Engineer: How does a binder grip a site that puts acidic side chains close to an exposed, water-avoiding patch? The target is a response regulatory domain-containing protein from an unclassified Sphingopyxis, and the binder is a 94-residue miniprotein.

Target: MPSKLVGVVDDDEDVRTSIESLLRSAGYRPFCFRSAESFLASSHRDIIDCLLTDFNMPGLNGLELHRKIARDRPSLPVILMTAFPTDVVRRDAKEQGLAGFFVKPIDGDLLIDKLEDVLC

Starting binder: GFESFESASQLVIKEENGKLRPRLLIYALAEKNGKDYGVELKYDLNTKKVLKAEVMAEGEKPEEHPEERIKIGLEILKEISEEIAEAALEYFNQ

The two are predicted to dock like this:
């Protein structure tokens, strides 16, 4: 079975590296990006099977990123990661139909469980 | 004080050229005067310096009006550790 491709957007290099290592250890193929804009400009946006994105980023935030990618890929599961889980952010993520919502610090086992549910 | 306050931390160990670089990732969420604030901070346990810090406020993008929310963020960090709050003050004054 071909490995599932997972896009990762977070402006923190250590977070990107940690998530990349976790994904590889679980048999996924990660593609990491430091910004929403760099992800949107990449040809990888068309081939990933799931997107993990930080919320609070300079420029486009994670929910704005979801709205943009959903125009071209409405069925792409998107999981939001945030250190700032206000009620407004939680409600907006639910209303936009995001596939998951994680509060930082990320529990790696729970993230992998969610990916299995979303991608199986 | 704060109307609500939560914090969590995560130890991350980065290996470079056979050397361990332990970092403490600190997350906090607090409510003050009916407004939510958040702190995300990376602290180098070897050098005792902040490598990256961000204070978030409800309804503000990261690049908007940082002075006021940074003051609140430093108050939040002081509740966690005066040592880390002092390092964060140094970071934001750069």
């Amino acid at each position: 079975m071909p490995s599932k491709l997972v896009g990762v957007v977070d402006d923190d290099e250590d977070v990107r590296t940690s998530i990349e290592s976790l994904l590889r250890s679980a048999g996924y193929r990660p593609f990491c990006f430091r910004s929403a804009e760099s992800f949107l400009a990449s040809s990888h946006r068309d081939i990933i099977d799931c997107l993990l994105t930080d919320f609070n980023m300079p420029g486009l935030n994670g929910l704005e990123l979801h709205r943009k990618i959903a125009r071209d890929r409405p069925s792409l599961p998107v999981i939001l990661m945030t250190a700032f889980p206000t009620d407004v952010v939680r409600r907006d993520a639910k209303e936009q139909g995001l596939a998951g919502f994680f509060v930082k610090p990320i529990d790696g086992d729970l993230l992998i469980d969610k990916l299995e549910d979303v991608l199986c | 004080g704060f109307e609500s306050f939560e914090s969590a931390s995560q130890l991350v160990i980065k290996e470079e050229n056979g050397k361990l670089r332990p970092r403490l990732l600190i997350y906090a969420l607090a409510e003050k005067n009916g407004k939510d604030y958040g702190v995300e901070l990376k602290y180098d346990l070897n050098t005792k310096k902040v490598l990256k810090a961000e204070v978030m406020a409800e309804g503000e993008k990261p690049e908007e009006h940082p002075e006021e929310r940074i003051k609140i963020g430093l108050e939040i960090l002081k509740e966690i550790s005066e040592e880390i709050a002092e390092a964060a003050l140094e970071y934001f004054n750069q």

Analyst: It has to offset the charges while covering the patch. Here the binder's strands face the target's acidic Asp11, Asp12, Glu13 and Asp14, along with loops bearing Ala83, Phe84, Pro85 and Pro105. All structures and outcomes we discuss are computed predictions, not measurements.

Engineer: Take Gly38Tyr + Glu54Tyr in the binder. Gly38 grazes the target's Phe84, while Glu54 hydrogen-bonds to its Asn56 but sits near its like-charged Asp11. Is the pair predicted to harm or help the complex?

Analyst: Neither; it is roughly neutral, so the starting binder remains the working design. Tyr38 packs against the target's Asn56 and Phe84, and Tyr54 meets its Pro58 and Asn56 backbone. However, the binder shifts, losing contacts with the target's Pro85 and Pro105, which may cancel the gains.

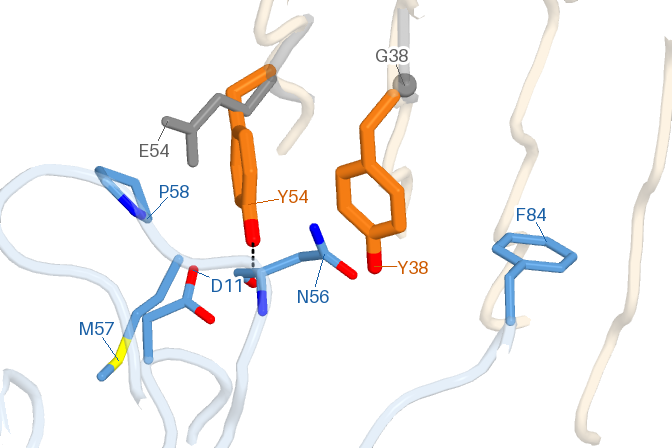
Gly38Tyr + Glu54Tyr near the target's Asp11, Asn56, Pro58 and Phe84, with the old binder overlaid on the new pose, old side chains gray, new ones orange and target residues blue. Throughout, dashed lines are the polar contacts of just the one model drawn; the discussion ignores those that don't recur across predictions.

Engineer: Gln10, on the first strand, rests against the target's Pro105. Is the predicted effect of Gln10Arg on affinity positive, negative or null?

Analyst: Null, and Gln10 stays. Arginine keeps that packing and hydrogen-bonds to the target's Ile106 backbone, but the binder's Ala8 loses touch with Pro105. It looks like an even trade.

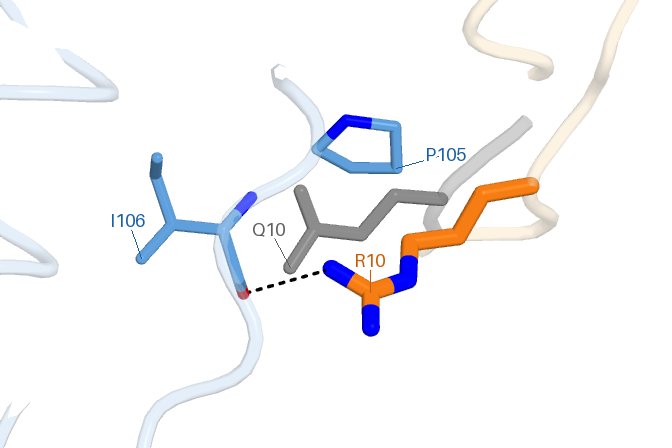
Gln10Arg beside the target's Pro105 and Ile106.

Engineer: Pro62, in a binder loop, leans on the target's Met57. Would ordering Pro62Ile be expected to give me a better binder?

Analyst: No, an equivalent one, so we keep proline. Isoleucine packs against the target's Asn56 instead. The binder's Glu63 gains a hydrogen bond to the backbone of target Gly59 while Glu54 loses its bond to Asn56, apparently rearranging contacts without improving them.

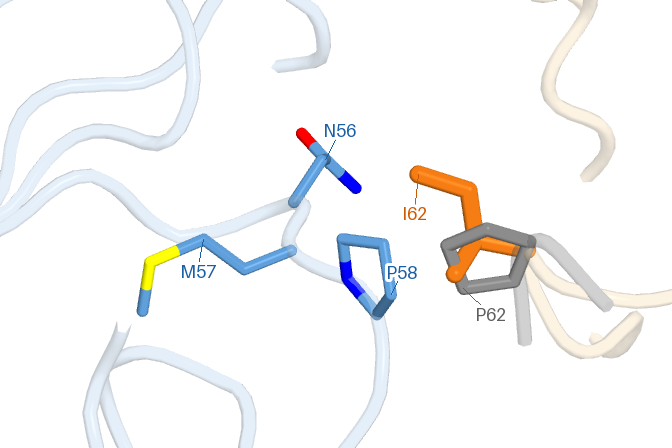
Pro62Ile near the target's Asn56, Met57 and Pro58.

Engineer: Arg23, on the second strand, forms a salt bridge with the target's Asp14. Would Arg23Met leave predicted binding unaffected?

Analyst: No, predicted binding rises, and Met23 enters the working design. Methionine makes no lasting target contact, though the binder's Pro62 and Glu63 now engage the target's Pro58 and Gly59. The binder's Lys14 and Lys42 still pair with Asp14, perhaps making arginine dispensable, but the contacts do not clearly explain the gain.

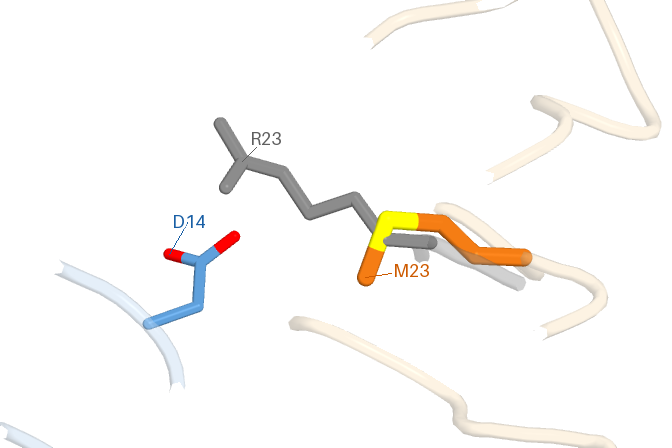
Arg23Met near the target's Asp14.

Engineer: Asp36, on the third strand, lies against the target's Phe84 and Thr86, while helical Pro66 has no stable target contact. Does the prediction make Asp36Leu + Pro66Arg harmful or helpful?

Analyst: Helpful, and both are carried forward. Leu36 covers the same residues, plausibly suiting an aromatic ring better than a carboxylate does. Arg66 stays off the target, though replacing proline might steady its helix. Elsewhere, the binder's Gln10 and Lys14 gain bonds to the target's Ser18 and Glu13, while Glu40 loses a salt bridge to target Lys104. Neither substitution can take sole credit.

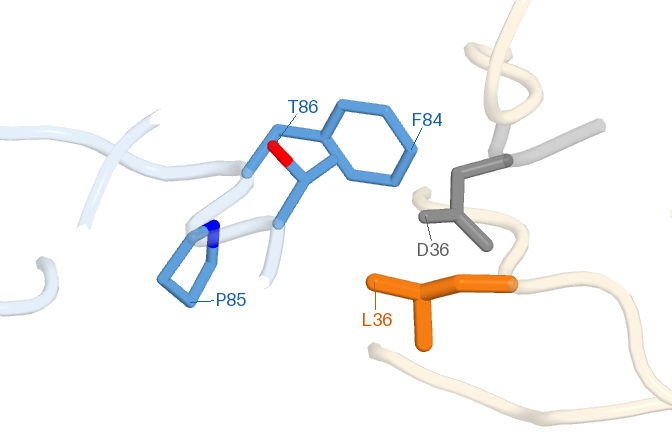
Asp36Leu beside the target's Phe84, Pro85 and Thr86.

Engineer: Leu29 packs against the target's Phe84 and Pro85, and Leu36 against its Phe84 and Thr86. Which way does Leu29Ile + Leu36Met move predicted affinity, if at all?

Analyst: Down, so both leucines stay. Ile29 retains its partners, but Met36 misses Thr86, and the return of the binder's Glu40 bridge to target Lys104 does not compensate. Shape may matter as well as hydrophobicity, although either substitution could be responsible.

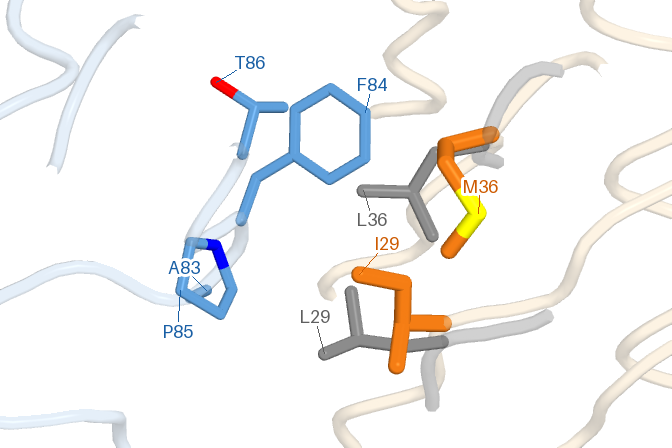
Leu29Ile + Leu36Met against the target's Ala83, Phe84, Pro85 and Thr86.

Engineer: The binder's Lys14 bridges to the target's Glu13 and Asp14, and Tyr27 lies against its Ala83, Lys104 and Pro105. Should I expect a better binder from Lys14Leu + Tyr27Phe?

Analyst: No, a worse one is predicted, and we adopt neither. Phe27 keeps all of tyrosine's packing partners. Leu14 touches Asp14 without pairing with either acid, and the binder's Gln10 loses its hydrogen bond to target Ser18. The missing positive charge is the likelier cause.

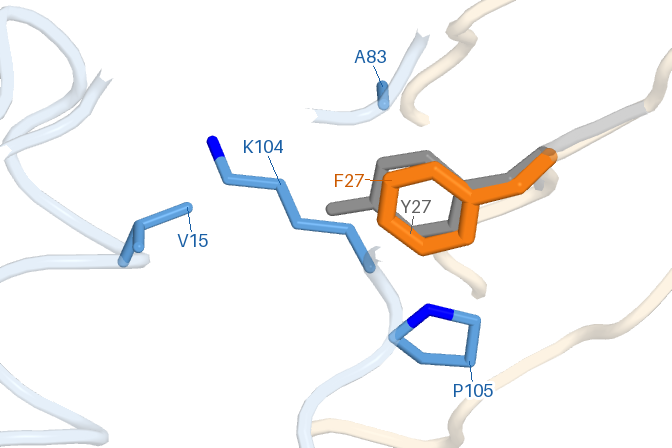
Tyr27Phe among the target's Val15, Ala83, Lys104 and Pro105.

Engineer: Then consider Lys14Leu alone, replacing the lysine that pairs with those two target acids. Is it true that modelled binding would be unaffected?

Analyst: No, modelled binding drops, so lysine stays. Leucine packs against the target's Asp14 and Thr17, probably a poor exchange for salt bridges, and the binder's Leu36 slips off target Thr86. This substitution is enough to hurt, leaving the effect of Tyr27Phe unresolved.

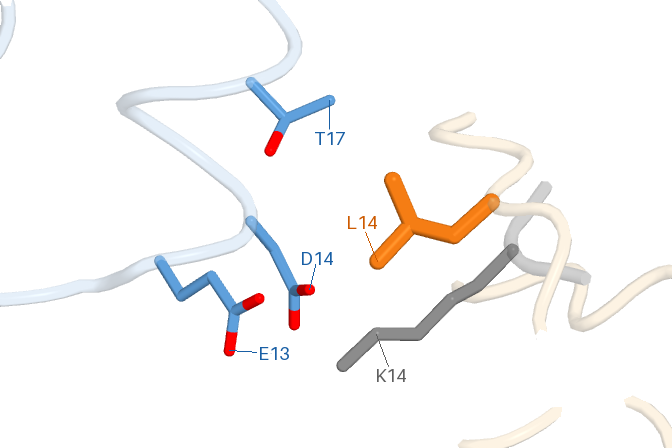
Lys14Leu near the target's Glu13, Asp14 and Thr17.

Engineer: Leu29 sits on the target's Phe84 and Pro85, while Glu58, in a loop, only brushes its Phe84 and Thr86. Is Leu29Val + Glu58Thr predicted to harm or help?

Analyst: To harm, and the working design stands. Thr58 is as peripheral as glutamate was, but Val29 now only skims the target's Ala83, Phe84 and Pro85. Valine is probably too short, though this pair does not isolate it.

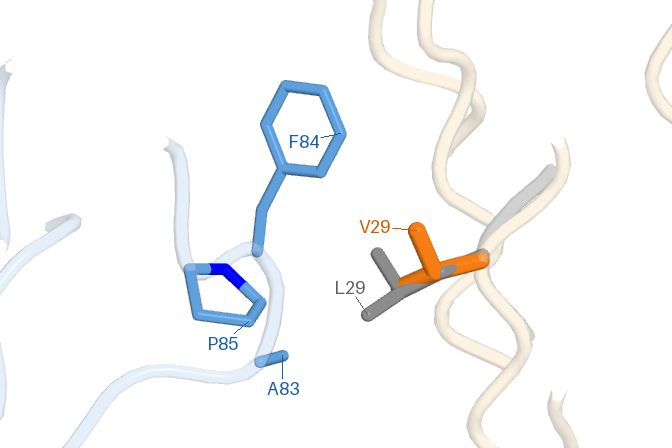
Leu29Val facing the target's Ala83, Phe84 and Pro85.

Engineer: Tyr37 makes only glancing contact with the target's Phe84. Is the computed effect of Tyr37Phe positive, negative or null?

Analyst: Null, so tyrosine remains. Phenylalanine makes the same faint contact, suggesting that the hydroxyl contributes little to the interface.

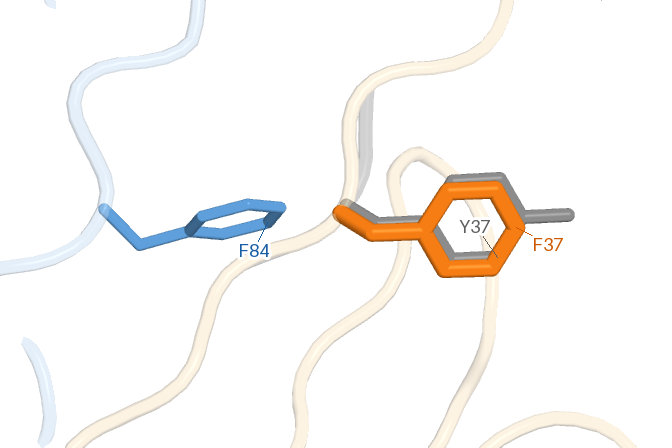
Tyr37Phe near the target's Phe84.

Engineer: Tyr37 skims the target's Phe84, whereas Met56, on the fourth strand, packs against it. Would ordering Tyr37Met + Met56Val improve my predicted binding?

Analyst: No, the prediction is far worse, and both are set aside. Met37 still skims the ring and Val56 still packs against it, so the contact partners do not explain the drop. I suspect short, branched valine fits less well than flexible methionine, but two residues change together.

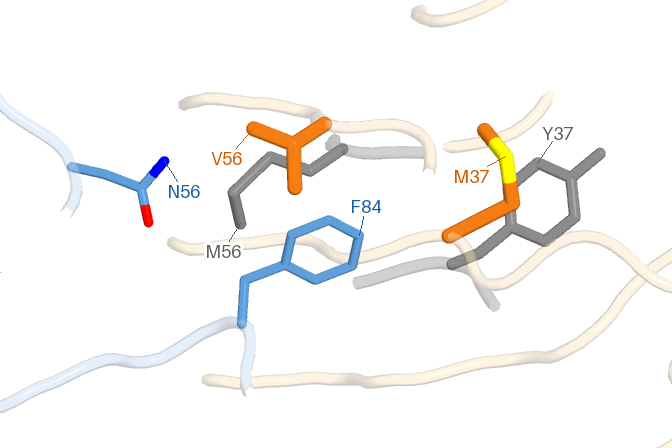
Tyr37Met + Met56Val near the target's Asn56 and Phe84.

Engineer: Lys14 pairs with the target's Glu13 and Asp14, and Leu36 covers its Phe84 and Thr86. Would Lys14Arg + Leu36Lys leave predicted binding where it is?

Analyst: Yes, essentially, and the working design is unchanged. Arg14 keeps the bridge to Asp14, while Lys36 exchanges packing for a salt bridge with the target's Asp87. Position 36 may therefore have two ways to contribute, although opposing effects of the substitutions could be cancelling.

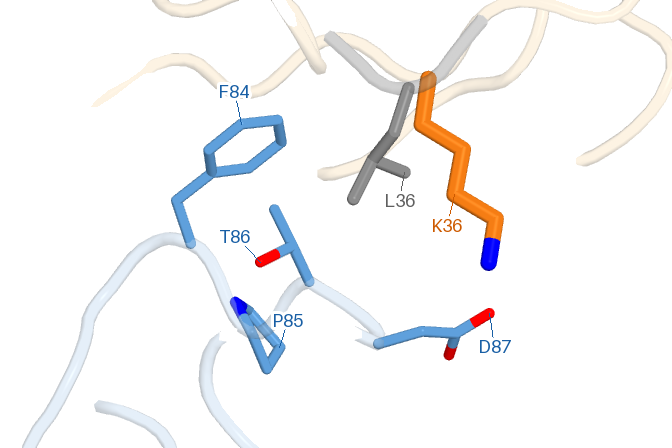
Leu36Lys near the target's Phe84, Pro85, Thr86 and Asp87.

Engineer: Back at Tyr37, on the fringe of the target's Phe84, is Tyr37Ile harmful or helpful in the prediction?

Analyst: Neither, and we retain tyrosine. Isoleucine also just grazes Phe84, so an aromatic ring seems unnecessary here. That tolerance strengthens the suspicion that Met56Val drives the loss when paired with Tyr37Met.

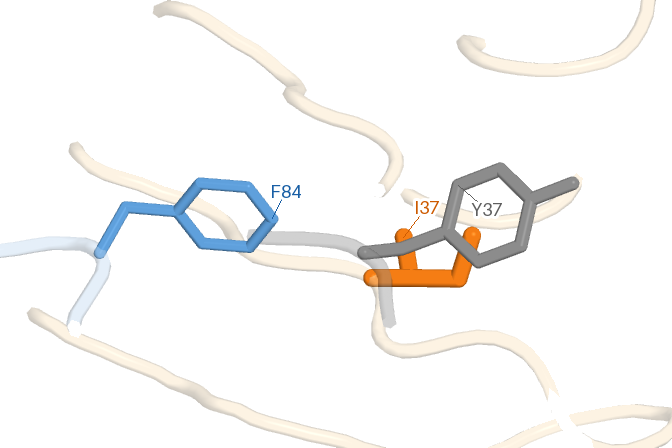
Tyr37Ile near the target's Phe84.

Engineer: What sign does Lys14Ile have for predicted affinity, given lysine's bridges to the target's Glu13 and Asp14?

Analyst: Negative, so Lys14 stays. Isoleucine scarcely reaches Asp14 and forms neither bridge. As with leucine, a hydrocarbon side chain appears unable to replace a positive charge facing these acids.

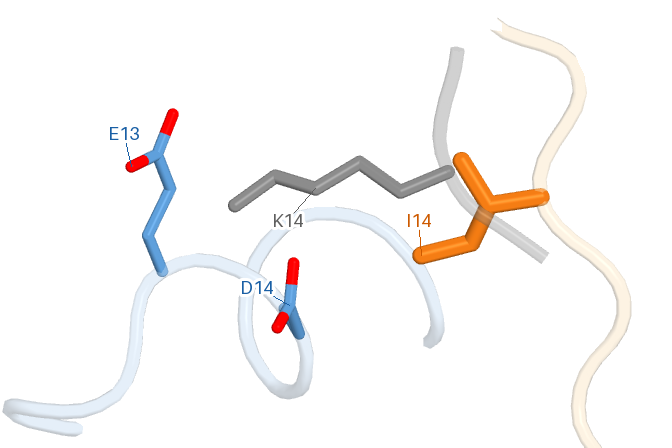
Lys14Ile near the target's Glu13 and Asp14.

Engineer: Ser9 lightly touches the target's Pro105, and Met56 presses on its Phe84. Would Ser9Gly + Met56Ile be expected to give me a better binder?

Analyst: No, a far worse one, and neither is kept. Gly9 has no steady target contact, Ile56 still meets Phe84, and the binder's Leu36 loses target Thr86. Both designs with a beta-branched residue at binder position 56 fare very badly, hinting at a shape requirement. Glycine could also loosen the first strand, so blame remains uncertain.

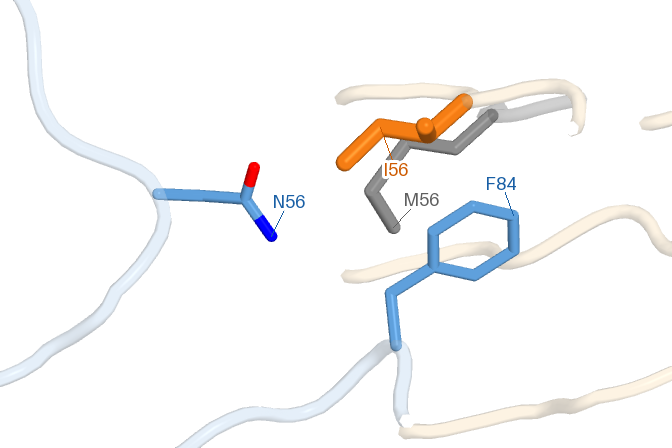
Met56Ile beside the target's Asn56 and Phe84.

Engineer: Met23 is only marginally in contact with the target's Asp14. Is it true that the reversal, Met23Arg, leaves predicted binding unaffected?

Analyst: No, predicted binding rises, and Arg23 rejoins the working design. It restores its bridge to Asp14, which the binder's Val12 now packs against, while the binder's Lys14 pairs only with target Glu13. Dividing the acids this way may help. Since removing arginine is favorable earlier, its value seems to depend on the background, which now includes Leu36 and Arg66.

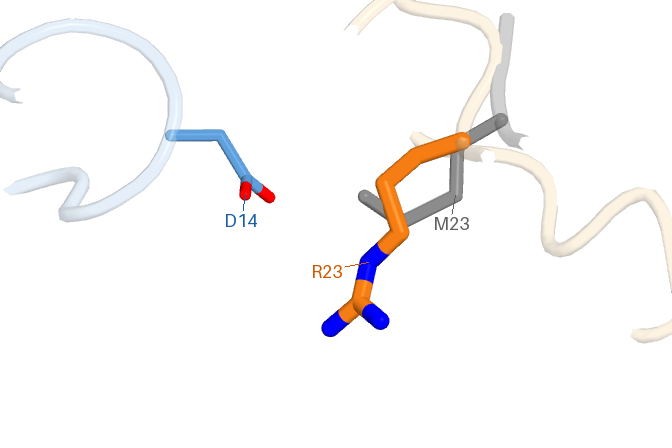
Met23Arg beside the target's Asp14.

Engineer: Lys14 now bridges to the target's Glu13, and Lys52 to its Asp11 and Asp12. Is Lys14Phe + Lys52Glu predicted to be harmful or helpful?

Analyst: Harmful, so both lysines remain. Phe14 merely packs against Glu13, and Glu52 puts a negative charge near Asp12. Lost attraction and added repulsion could both contribute, in unknown shares.

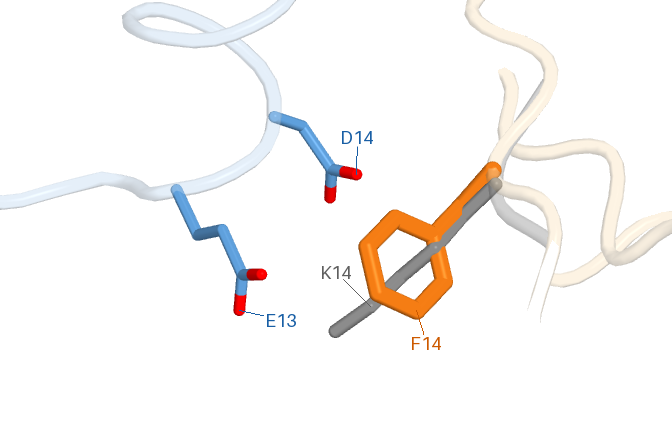
Lys14Phe near the target's Glu13 and Asp14.

Engineer: Ala57, on the fourth strand, hardly contacts the target's Phe84. Is the predicted effect of Ala57Trp positive, negative or null?

Analyst: Negative, and alanine stays. Tryptophan still only brushes Phe84, although the binder's Glu58 gains packing against target Thr86. These contacts do not account for the loss; the bulky ring might disturb the binder's own packing.

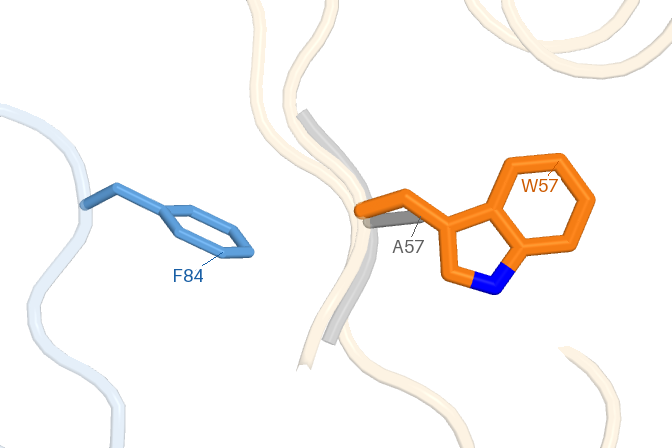
Ala57Trp near the target's Phe84.

Engineer: Which design comes out best overall?

Analyst: The one carrying Asp36Leu + Pro66Arg, with Arg23 restored. It is predicted to bind far better than the start, with a confidently modelled interface.

Final binder: GFESFESASQLVIKEENGKLRPRLLIYALAEKNGKLYGVELKYDLNTKKVLKAEVMAEGEKPEEHREERIKIGLEILKEISEEIAEAALEYFNQ

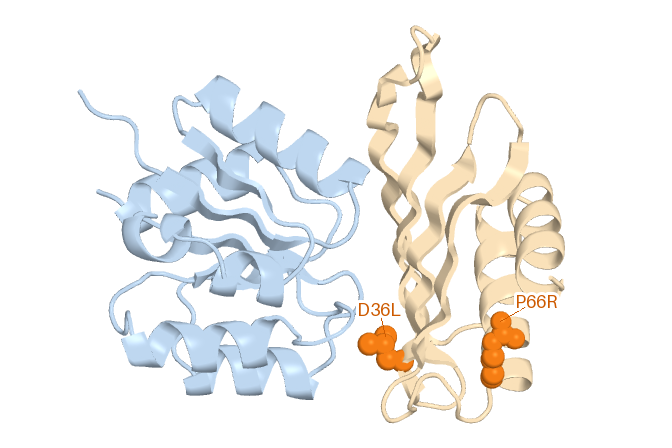
The final complex, with the target pale blue, the binder pale orange and side chains that differ from the start shown as orange spheres.

Engineer: What does this target want from a binder?

Analyst: The predictions favor positive charges facing its acids: binder Lys14 at Glu13, Arg23 at Asp14, Lys42 at Asp12 and Asp14, and Lys52 at Asp11 and Asp12. Evidence is clearest for position 14, while Arg23 depends on context and Lys42 is never varied.

They also favor well-fitted nonpolar side chains, binder Leu29, Leu36 and Met56, around the target's Phe84, with the binder's Tyr27 ring against target Ala83, Lys104 and Pro105. Leu36 is favored together with Arg66, lysine may be an alternative at 36, and position 37 tolerates phenylalanine or isoleucine.

In the binder, they argue against hydrophobic residues at 14 and tryptophan at 57. More tentatively, because those substitutions come in pairs, they discourage an acid at 52 and beta-branched side chains at 29 and especially 56.